# Interface Mutations in an Antibody Fv Designed Against a Bacterial Acetyltransferase

The target was a ribosomal-protein-alanine N-acetyltransferase from Fructobacillus, possibly a single domain of the full protein.

Target sequence: MLRAATNEDLEMIAGIAESAFGQHNPLPRNLIAQQLSAGRVSYLIDGSGAAFISFSQVLDEIEIYDLAVVKGRQGQGIGQVLFNTFLQEYADNHFFLEVAEGNLAARHIYEKMGFQQYHERSNYYQDGQTAILMEKKP

Starting antibody Fv: VH: EVQLVQSGAEVKKPGASVKVSCKASGYTFTRYSIHWVRQAPGQGLEWIGGIFFRLGTKVYRRKFQGRVTMTADTSTSTVYMELSSLRSEDTAVYYCARAVGTRTFDVWGQGTLVTVSS VL: DVQVTQSPSSLSASVGDRVTITCRSSQSDPILEELATYSWYLHKPGKAPQLLIYEASRRASGVPDRFSGSGSGTDFTLTISSLQPEDFATYYCMQYLVLLATFGQGTKVEIK

Here is the predicted structure of the unmutated complex.
Amino acid sequence: MLRAATNEDLEMIAGIAESAFGQHNPLPRNLIAQQLSAGRVSYLIDGSGAAFISFSQVLDEIEIYDLAVVKGRQGQGIGQVLFNTFLQEYADNHFFLEVAEGNLAARHIYEKMGFQQYHERSNYYQDGQTAILMEKKP
Amino acid sequence: EVQLVQSGAEVKKPGASVKVSCKASGYTFTRYSIHWVRQAPGQGLEWIGGIFFRLGTKVYRRKFQGRVTMTADTSTSTVYMELSSLRSEDTAVYYCARAVGTRTFDVWGQGTLVTVSS
Amino acid sequence: DVQVTQSPSSLSASVGDRVTITCRSSQSDPILEELATYSWYLHKPGKAPQLLIYEASRRASGVPDRFSGSGSGTDFTLTISSLQPEDFATYYCMQYLVLLATFGQGTKVEIK
């Protein structure tokens, strides 16, 4: 079961992110606070409080950002359940995500999930690698 | 009691095909996926592919794409794996295995030795 | 294709030793890393593989508590806290990710 986060969930989300990403955490507490306050980024938390997915939505278009599972719960399939539930509950929407050009395995897996490349963006990542922009239609 | 019982050993020549069967019992056959894993002499376990009844799909490892076909007969609760254009490198013990909800292989068949020799 | 690499490929140990085997996935996509599940299998010559650990850390039914699994991200471990005579075997980790299963190359645990 997924639930939408409110500003009251700031510490929970920050805790999950710190746990999941460690020293490479892209989501410091103050950024999460800004996102929750501004309302442009939505967070869904799983029923156990061990995982979240973040996204933005404009009309029927959803941009998927981050999926995080608390470190001690990783590798257990929680992320897969969360992601599948998200895609099913929001199935009427047009999904977008990005993947590194050189990660052919990831691109193939996203294709099996129903995503298709629609665009690319040169020099997108800090290492200069191209991002492949993928979409999953309703 | 959940069981997977496989067909007997096969000896084949290079270029031939082999079809190995795996009969399931003791559970609702179409509720769980069935996978094929092999082990060549002196080698590790190698996943070949799986048939996913609830999803209506089959997924093969790229290495075997075009040479492997998995089919099933739901009336007899039996899965078949056919491997074509056999080479000596295909000599192996072939196992079928049931995958349960968290995608783990909890029940395995006894194995089928396939020998490919000139 | 995703590669799953075990370390070490083989080891020699005595009864009573603590043994640690590691498993590393080549998958680097941030979302996909969170979707994968990991399991561990024991395999002895002439027998079918046997499930030991699933969901990274949960013991299968009948598996002694000397076996434990842990890990995070793309790095997972199997630990045998006190090796017993029946534990000399080859151990495999397996990553399952979106209908694809990938075994590590195996770790052979031999008597020293």
């Amino acid at each position: 079961m997924l639930r939408a986060a409110t500003n009251e969930d700031l510490e929970m989300i920050a805790g999950i992110a710190e746990s999941a990403f460690g020293q490479h955490n892209p989501l410091p507490r103050n950024l999460i606070a800004q996102q929750l306050s501004a309302g442009r980024v939505s967070y869904l938390i799983d029923g156990s409080g061990a995982a979240f997915i973040s996204f933005s939505q404009v009309l029927d278009e959803i941009e998927i950002y981050d999926l995080a599972v608390v470190k001690g719960r990783q590798g257990q399939g929680i992320g897969q359940v969360l992601f599948n539930t998200f895609l099913q509950e929001y199935a009427d929407n047009h999904f977008f995500l990005e993947v590194a050009e050189g990660n052919l395995a990831a691109r193939h897996i996203y294709e099996k999930m129903g995503f298709q490349q629609y665009h690319e963006r040169s020099n997108y990542y800090q290492d200069g690698q191209t991002a492949i922009l993928m979409e999953k239609k309703p | 009691e959940v069981q997977l019982v496989q067909s007997g050993a096969e000896v084949k020549k290079p270029g031939a095909s082999v079809k190995v069967s795996c009969k399931a019992s003791g559970y609702t056959f179409t509720r769980y996926s069935i996978h094929w894993v092999r082990q060549a002499p002196g080698q590790g376990l190698e996943w070949i592919g799986g048939i996913f009844f609830r999803l209506g799909t089959k997924v093969y490892r790229r290495k075997f794409q075009g040479r492997v076909t998995m089919t099933a007969d739901t009336s007899t609760s039996t899965v078949y794996m056919e491997l074509s254009s056999l080479r000596s490198e295909d000599t192996a013990v072939y196992y079928c295995a049931r995958a349960v909800g968290t995608r783990t292989f909890d029940v395995w068949g006894q194995g089928t030795l396939v020998t490919v020799s000139s | 294709d995703v590669q799953v690499t075990q370390s070490p490929s083989s080891l020699s140990a005595s009864v009573g030793d603590r043994v640690t085997i590691t498993c590393r996935s080549s998958q680097s996509d941030p979302i996909l890393e969170e979707l994968a599940t990991y399991s561990w299998y024991l395999h002895k010559p002439g027998k079918a593989p046997q499930l030991l650990i699933y969901e990274a850390s949960r013991r299968a039914s009948g598996v002694p508590d000397r076996f434990s699994g842990s890990g995070s991200g793309t790095d997972f471990t199997l630990t045998i806290s006190s090796l017993q005579p029946e534990d000399f075997a080859t151990y495999y980790c397996m990553q399952y990710l979106v209908l694809l299963a990938t075994f590590g190359q195996g770790t052979k645990v031999e008597i020293k």

The site centered on a glycine-rich target loop, Gln74 to Gly77, and a largely hydrophobic surface formed by Leu67 on a strand and Phe83, Ala106, Ile109, Tyr110 and Met113 on helices. Asn103 offered a polar side chain from another loop.

All structures and outcomes were computed rather than measured. Residues were numbered sequentially along each chain; antibody residues are marked heavy or light, and unmarked residues belong to the target. Each round modified the current lead, initially the starting Fv, and was compared with it.

## 1. Light Gln27

Upon mutation of light Gln27 to Trp, the complex was predicted to form far less readily. This CDR-L1 glutamine had hydrogen-bonded to Asn103, and the variant could not be placed reliably on the target. A bulky indole was probably a poor substitute in an amide pairing.

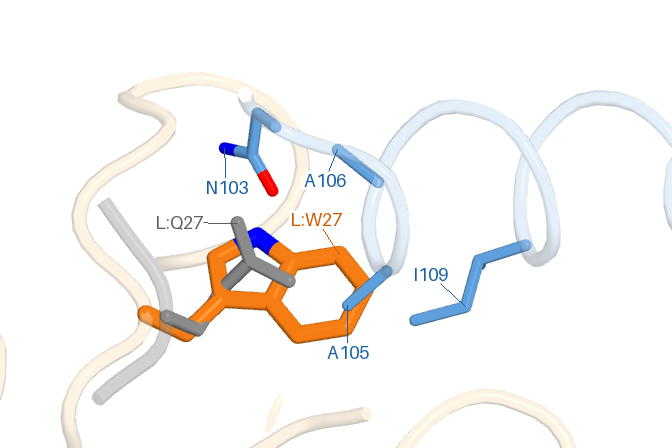
Light Gln27 (gray) to Trp (orange), superposed on the earlier pose, with target Asn103, Ala105, Ala106 and Ile109 in blue. Only one of the repeated predictions is pictured each time, with dashes for its possible hydrogen bonds; the text counts only contacts that most of the models share.

## 2. Light Leu32, Thr37 and Val98

Our calculations indicated that mutating light Leu32 to Trp, light Thr37 to Ser and light Val98 to His strongly disfavored complex formation. The leucine had rested against Ala106, Ile109 and Tyr110, the threonine against the glycine-rich loop, and the CDR-L3 valine against Ile109 and Met113. No dependable pose emerged. Larger rings may have crowded the helix, but the effects could not be separated.

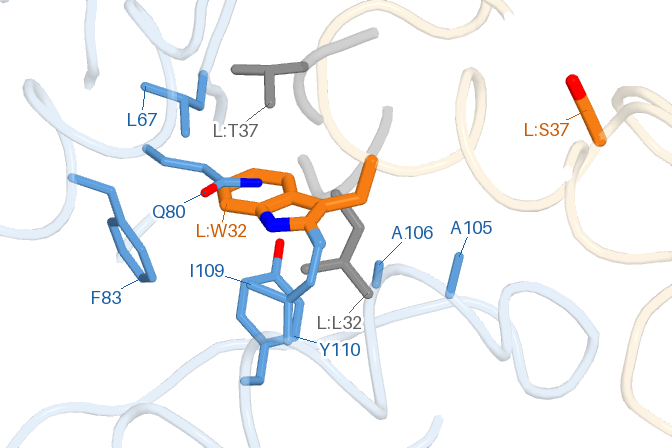
Light Leu32 to Trp and light Thr37 to Ser, with target Gln80, Ala106, Ile109 and Tyr110.

## 3. Light Thr37 and Tyr96

With light Thr37 mutated to Val and light Tyr96 to Gln, the Fv was predicted to bind far more tightly, and it became the current lead. Valine retained only the Gln76 contact, while glutamine grazed Gln80 where tyrosine had made no stable contact. Light Leu35 gained a backbone hydrogen bond to Gln80, and light Tyr38 lost its packing against Gly75. The new bond may have helped seat CDR-L1, although neither mutation could be credited alone.

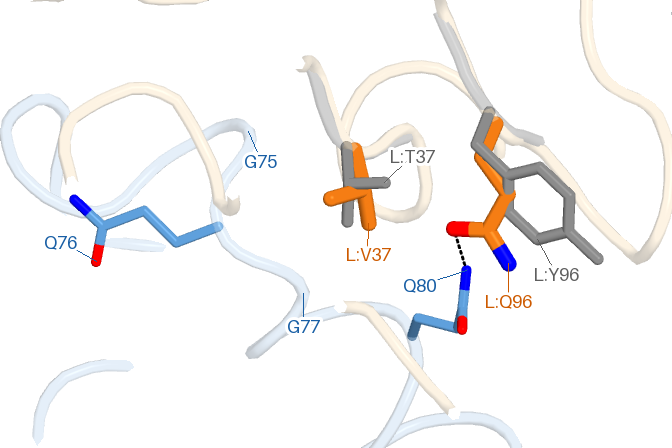
Light Thr37 to Val and light Tyr96 to Gln, with target Gly75, Gln76, Gly77 and Gln80.

## 4. Heavy Arg103

Upon mutation of heavy Arg103 to Gly, the modelled complex formed about as readily, and the change was not retained. Neither residue engaged the target steadily from this CDR-H3 position. Neighboring heavy Thr102 gained packing and a hydrogen bond with Gln80, perhaps offsetting the bonds lost from heavy Arg62 to His108 and from light Leu35 to Gln80.

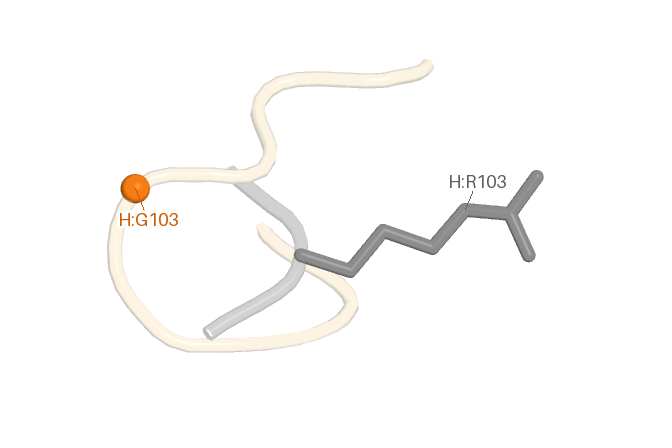
Heavy Arg103 to Gly, with no target residue near enough to show.

## 5. Light Ile31, Leu32 and Leu35

Calculations on light Ile31 to Tyr, light Leu32 to Ala and light Leu35 to Tyr indicated that the combination greatly hindered complex formation. These aliphatic CDR-L1 residues had together covered Leu67, Phe83, Ala106, Ile109 and Tyr110, and the variant's placement was uncertain. Shortening one side chain while adding polar rings beside it plausibly spoiled the hydrophobic fit.

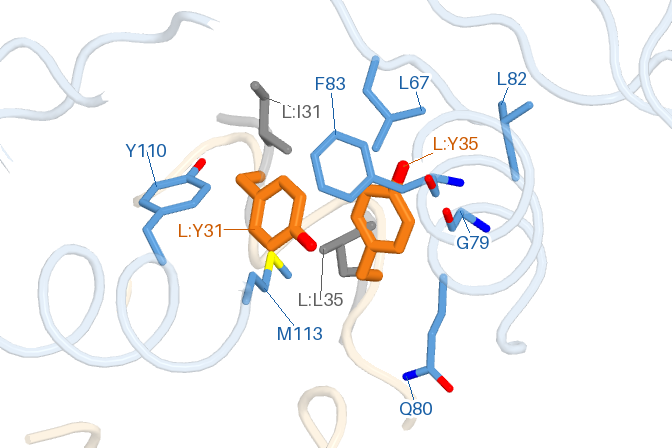
Light Leu35 to Tyr and light Ile31 to Tyr, superposed on the earlier pose, with target Leu67, Gln80, Phe83 and Tyr110.

## 6. Light Glu33

Mutating light Glu33 to Ile gave tighter predicted binding, and the variant became the current lead. Neither side chain at this CDR-L1 position held a target contact, and light Val37 lost its packing against Gln76. The contacts did not explain the gain; an effect on loop shape or charge was possible.

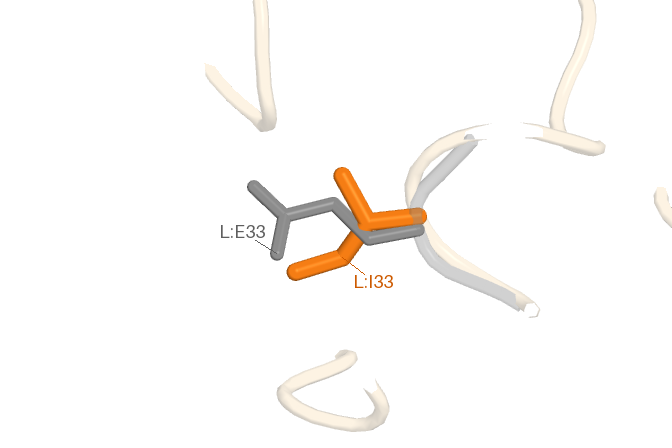
Light Glu33 to Ile, with no target residue close enough to appear.

## 7. Heavy Thr102, Light Glu34 and Light Leu97

Upon mutation of heavy Thr102 to Gly, light Glu34 to Leu and light Leu97 to Asp, the complex was expected to form much less readily. Glycine gave up marginal contacts with Gly77 and Gln80. The new leucine touched Val69 and Gln74 but could not reproduce glutamate's hydrogen bond to Gln74, while aspartate only brushed Ile109, against which light Leu97 had packed. The pose shifted, and light Gln27 and Ser28 lost their bonds to Asn103. Reversing the polarity of the light-chain positions was a plausible cause.

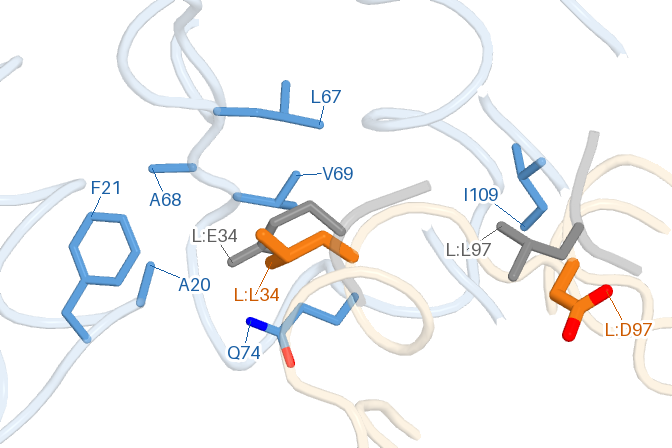
Light Glu34 to Leu and light Leu97 to Asp, with target Leu67, Val69, Gln74 and Ile109.

## 8. Light Glu34, Leu97 and Val98

Our calculations indicated that light Glu34 to Arg, light Leu97 to Arg and light Val98 to Ile together strongly disfavored the complex. Glutamate had lain along Leu67 to Val69 and bonded to Gln74, while the CDR-L3 pair had covered Ile109 and Met113. No reliable arrangement was found, so a mismatch between these surfaces and long cationic side chains remained an inference.

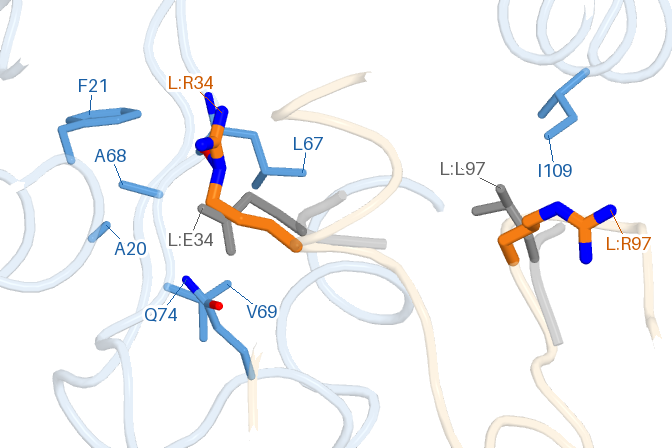
Light Glu34 to Arg and light Leu97 to Arg, with target Leu67, Val69, Gln74 and Ile109.

## 9. Light Ala56

With light Ala56 mutated to Leu, the Fv was predicted to bind more loosely. The larger CDR-L2 side chain reached Gln76 as well as Gly75, and light Val37 regained Gln76, but light Phe76 in the framework parted from Gln74. Extra bulk may have disturbed how the target loop sat against the light chain.

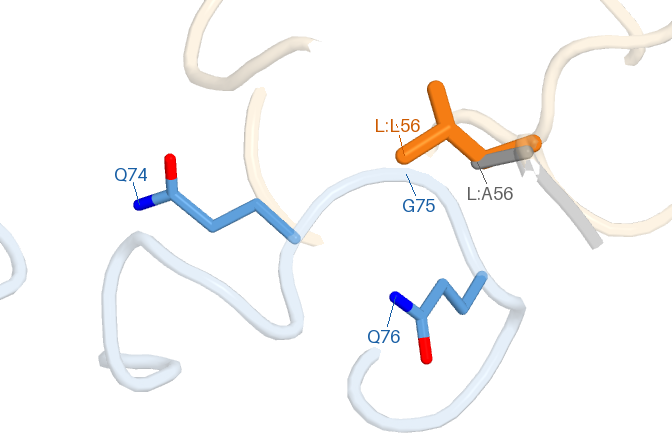
Light Ala56 to Leu, with target Gln74, Gly75 and Gln76.

## 10. Heavy Arg103

When heavy Arg103 was mutated to Gly, now alongside light Ile33, the modelled complex again formed about as readily. The position still lacked a stable contact. Heavy Thr102 once more packed against and hydrogen-bonded to Gln80, but the current lead was unchanged.

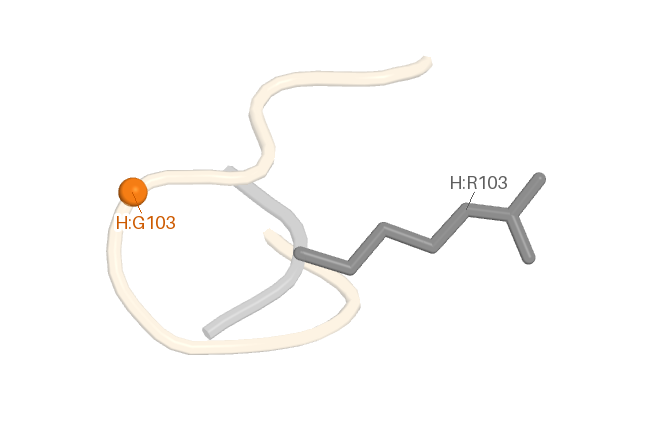
Heavy Arg103 to Gly, with the earlier Fv superposed on the new pose and no target residue within drawing range.

## 11. Heavy Ala99, Heavy Arg103 and Light Val37

Our calculations indicated that combining heavy Ala99 to Leu, heavy Arg103 to Gly and light Val37 to Ser favored complex formation, and all three entered the current lead. Neither heavy position contacted the target steadily before or after. Valine had by now rested against Gln80, whereas serine skimmed Gly75 to Gly77. Heavy Thr102 gained packing against Gly77 and a hydrogen bond to the Gln76 backbone, and light Glu34 exchanged packing against Val69 for a bond to its backbone.

The smaller serine may have let CDR-H3 approach the loop. Because the glycine had been neutral alone, the gain probably required at least one of its companions.

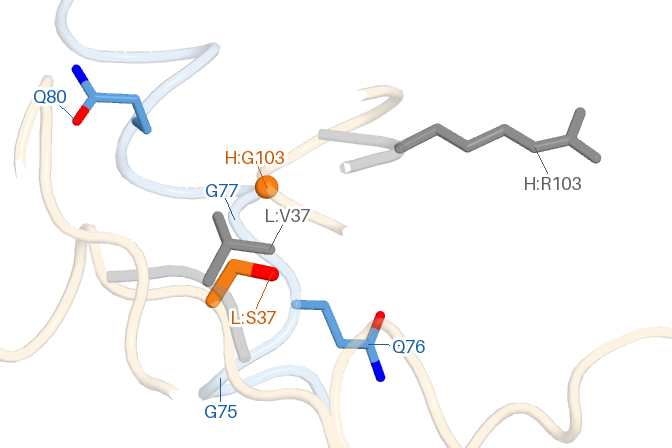
Light Val37 to Ser and heavy Arg103 to Gly, with target Gly75, Gln76, Gly77 and Gln80.

## 12. Light Gln27, Ile31 and Ala36

The variant carrying light Gln27 to His, light Ile31 to Met and light Ala36 to Gln was predicted to bind far more loosely. Methionine preserved the Leu67 contact, and the new glutamine preserved the main-chain bond with Gly77. Histidine, however, lost the bond to Asn103, as did light Ser28, and light Asp29 switched its bond from Tyr110 to Asn103. As in round 1, disruption around Asn103 was a likely contributor.

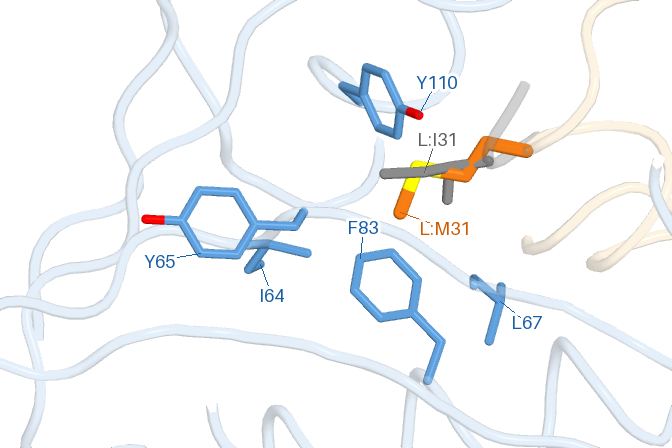
Light Ile31 to Met, with target Leu67, Phe83 and Tyr110.

## 13. Light Glu34 and Glu55

Upon mutation of light Glu34 to Ala and light Glu55 to Asp, the complex was predicted to form less readily. Alanine still touched Leu67 and gained a main-chain bond with Gly79, but forfeited the Ala68 contact and the bonds to Val69 and Gln74. Aspartate stayed against Gln76, although heavy Thr102 no longer bonded to that residue's backbone. The polar losses apparently outweighed the gain.

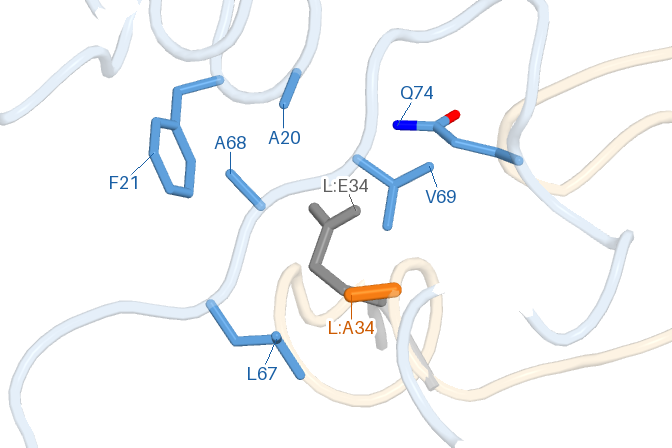
Light Glu34 to Ala, with target Leu67, Ala68, Val69 and Gln74.

## 14. Light Leu35, Ser37 and Glu55

By our calculations, mutating light Leu35 to Asn, light Ser37 to His and light Glu55 to His sharply disfavored association, leaving no trustworthy pose. Leucine had nestled among Leu67, Gly79, Gln80 and Phe83, and the other positions had bordered Gln76. A polar amide on that hydrophobic patch, or rings crowding the loop, could have been responsible.

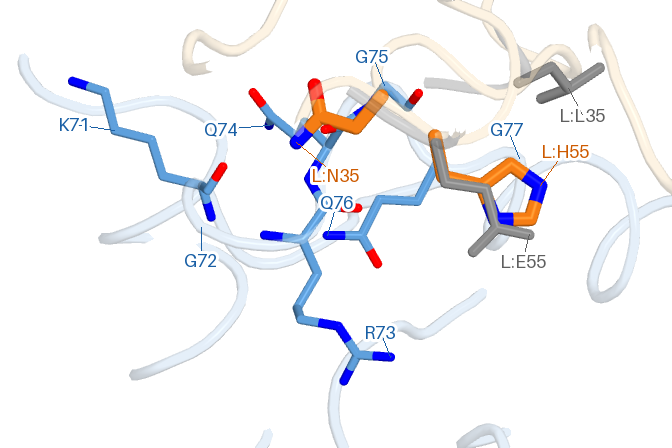
Light Leu35 to Asn and light Glu55 to His, superposed on the earlier pose, with target Lys71 through Gly77.

## 15. Light Asp29, Ile31 and Leu100

With light Asp29 mutated to Asn, light Ile31 to Glu and light Leu100 to Ile, predicted binding was much weaker. Asparagine left Ala106 and Tyr110, glutamate left Leu67, and both bonded to Asn103 in place of light Gln27 and Ser28. In CDR-L3, isoleucine lost leucine's contact with Ile109. The new polar pairings seemed a poor exchange for the lost packing and the bond to Tyr110.

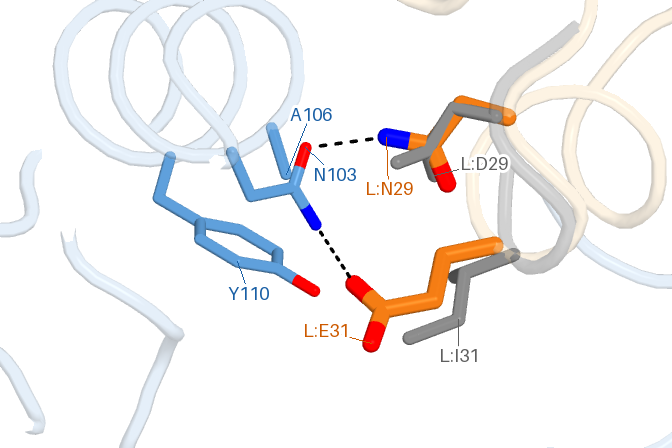
Light Asp29 to Asn and light Ile31 to Glu, with target Asn103, Ala106 and Tyr110.

## 16. Light Leu32, Glu55 and Ser57

Upon mutation of light Leu32 to Trp, light Glu55 to Asp and light Ser57 to Tyr, the modelled complex formed far less readily. Aspartate maintained contact with Gln76, and tyrosine met it more fully than serine had. Tryptophan kept Ile109 but left Ala106 and Tyr110 for Ala105, bonding to its backbone, while light Gln27 and Ser28 lost Asn103. The indole may have displaced CDR-L1, consistent with round 2, although it was never tested alone.

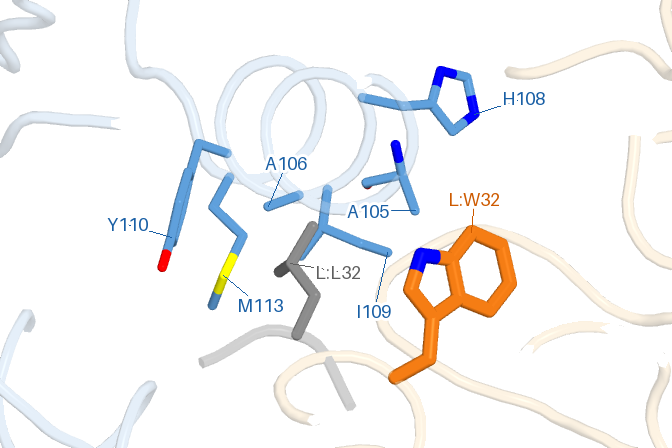
Light Leu32 to Trp, with target Ala105, Ala106, Ile109 and Tyr110.

## 17. Heavy Thr102, Light Asp29 and Light Ser37

Our calculations indicated that heavy Thr102 to Lys, light Asp29 to Gln and light Ser37 to Gln together strongly disfavored complex formation. Lysine lost threonine's hold on Gln76 and Gly77, where light Gln37 now packed. Light Gln29 turned from Ala106 and Tyr110 to Asn103, which light Gln27 and Ser28 released. The resemblance to round 15 suggested that aspartate helped keep CDR-L1 in register.

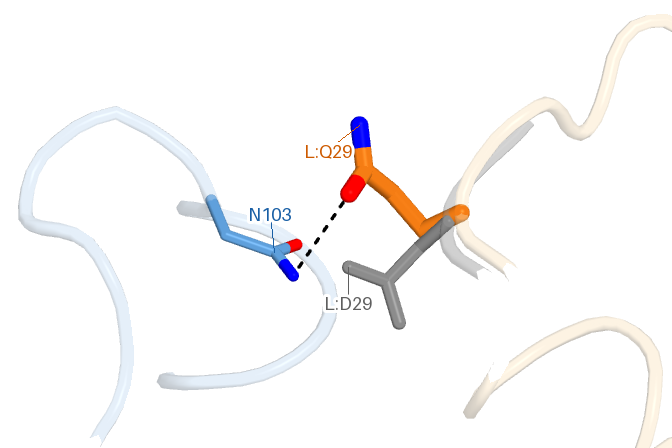
Light Asp29 to Gln, with target Asn103.

## What the Target Favored

The best design came from round 11 and had a confidently modelled interface, with predicted binding far better than at the start. Its net mutations were heavy Ala99 to Leu, heavy Arg103 to Gly, light Glu33 to Ile, light Thr37 to Ser and light Tyr96 to Gln.

Final Fv: VH: EVQLVQSGAEVKKPGASVKVSCKASGYTFTRYSIHWVRQAPGQGLEWIGGIFFRLGTKVYRRKFQGRVTMTADTSTSTVYMELSSLRSEDTAVYYCARLVGTGTFDVWGQGTLVTVSS VL: DVQVTQSPSSLSASVGDRVTITCRSSQSDPILIELASYSWYLHKPGKAPQLLIYEASRRASGVPDRFSGSGSGTDFTLTISSLQPEDFATYYCMQQLVLLATFGQGTKVEIK

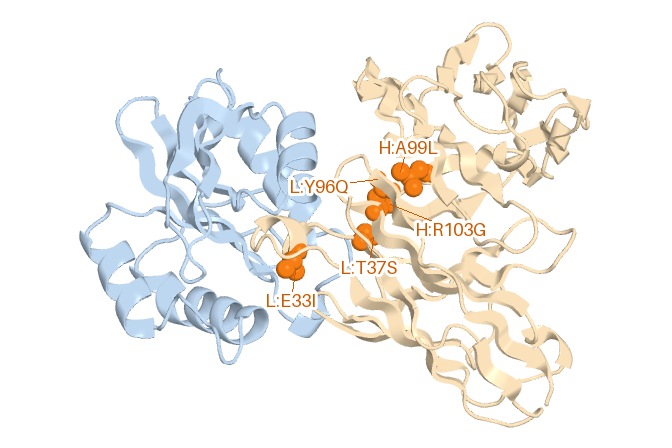
The final complex, with the target pale blue, the Fv pale orange and side chains differing from the start as orange spheres.

The predictions favored an interface carried by CDR-L1. Aliphatic light Ile31, Leu32 and Leu35 covered the hydrophobic surface, supported around Ile109 by light Leu97, Val98 and Leu100. Polar residues appeared to set the register: light Gln27 and Ser28 at Asn103, light Asp29 at Tyr110, and light Glu34 at Val69 and Gln74. The glycine-rich loop paired with the backbones of light Ala36 and Tyr38 and with heavy Thr102, and it suited a small side chain at light position 56.

The predictions disfavored tryptophan at light position 27 and leucine at light position 56, each tested alone. Combined mutations argued, less directly, against rings or polar groups at the aliphatic positions and against replacing light Asp29 or Glu34. Every variant seen to lose the bonds from light Gln27 and Ser28 to Asn103 fared far worse. The favorable rounds left these anchors in place and changed residues at or beyond the edge of the interface.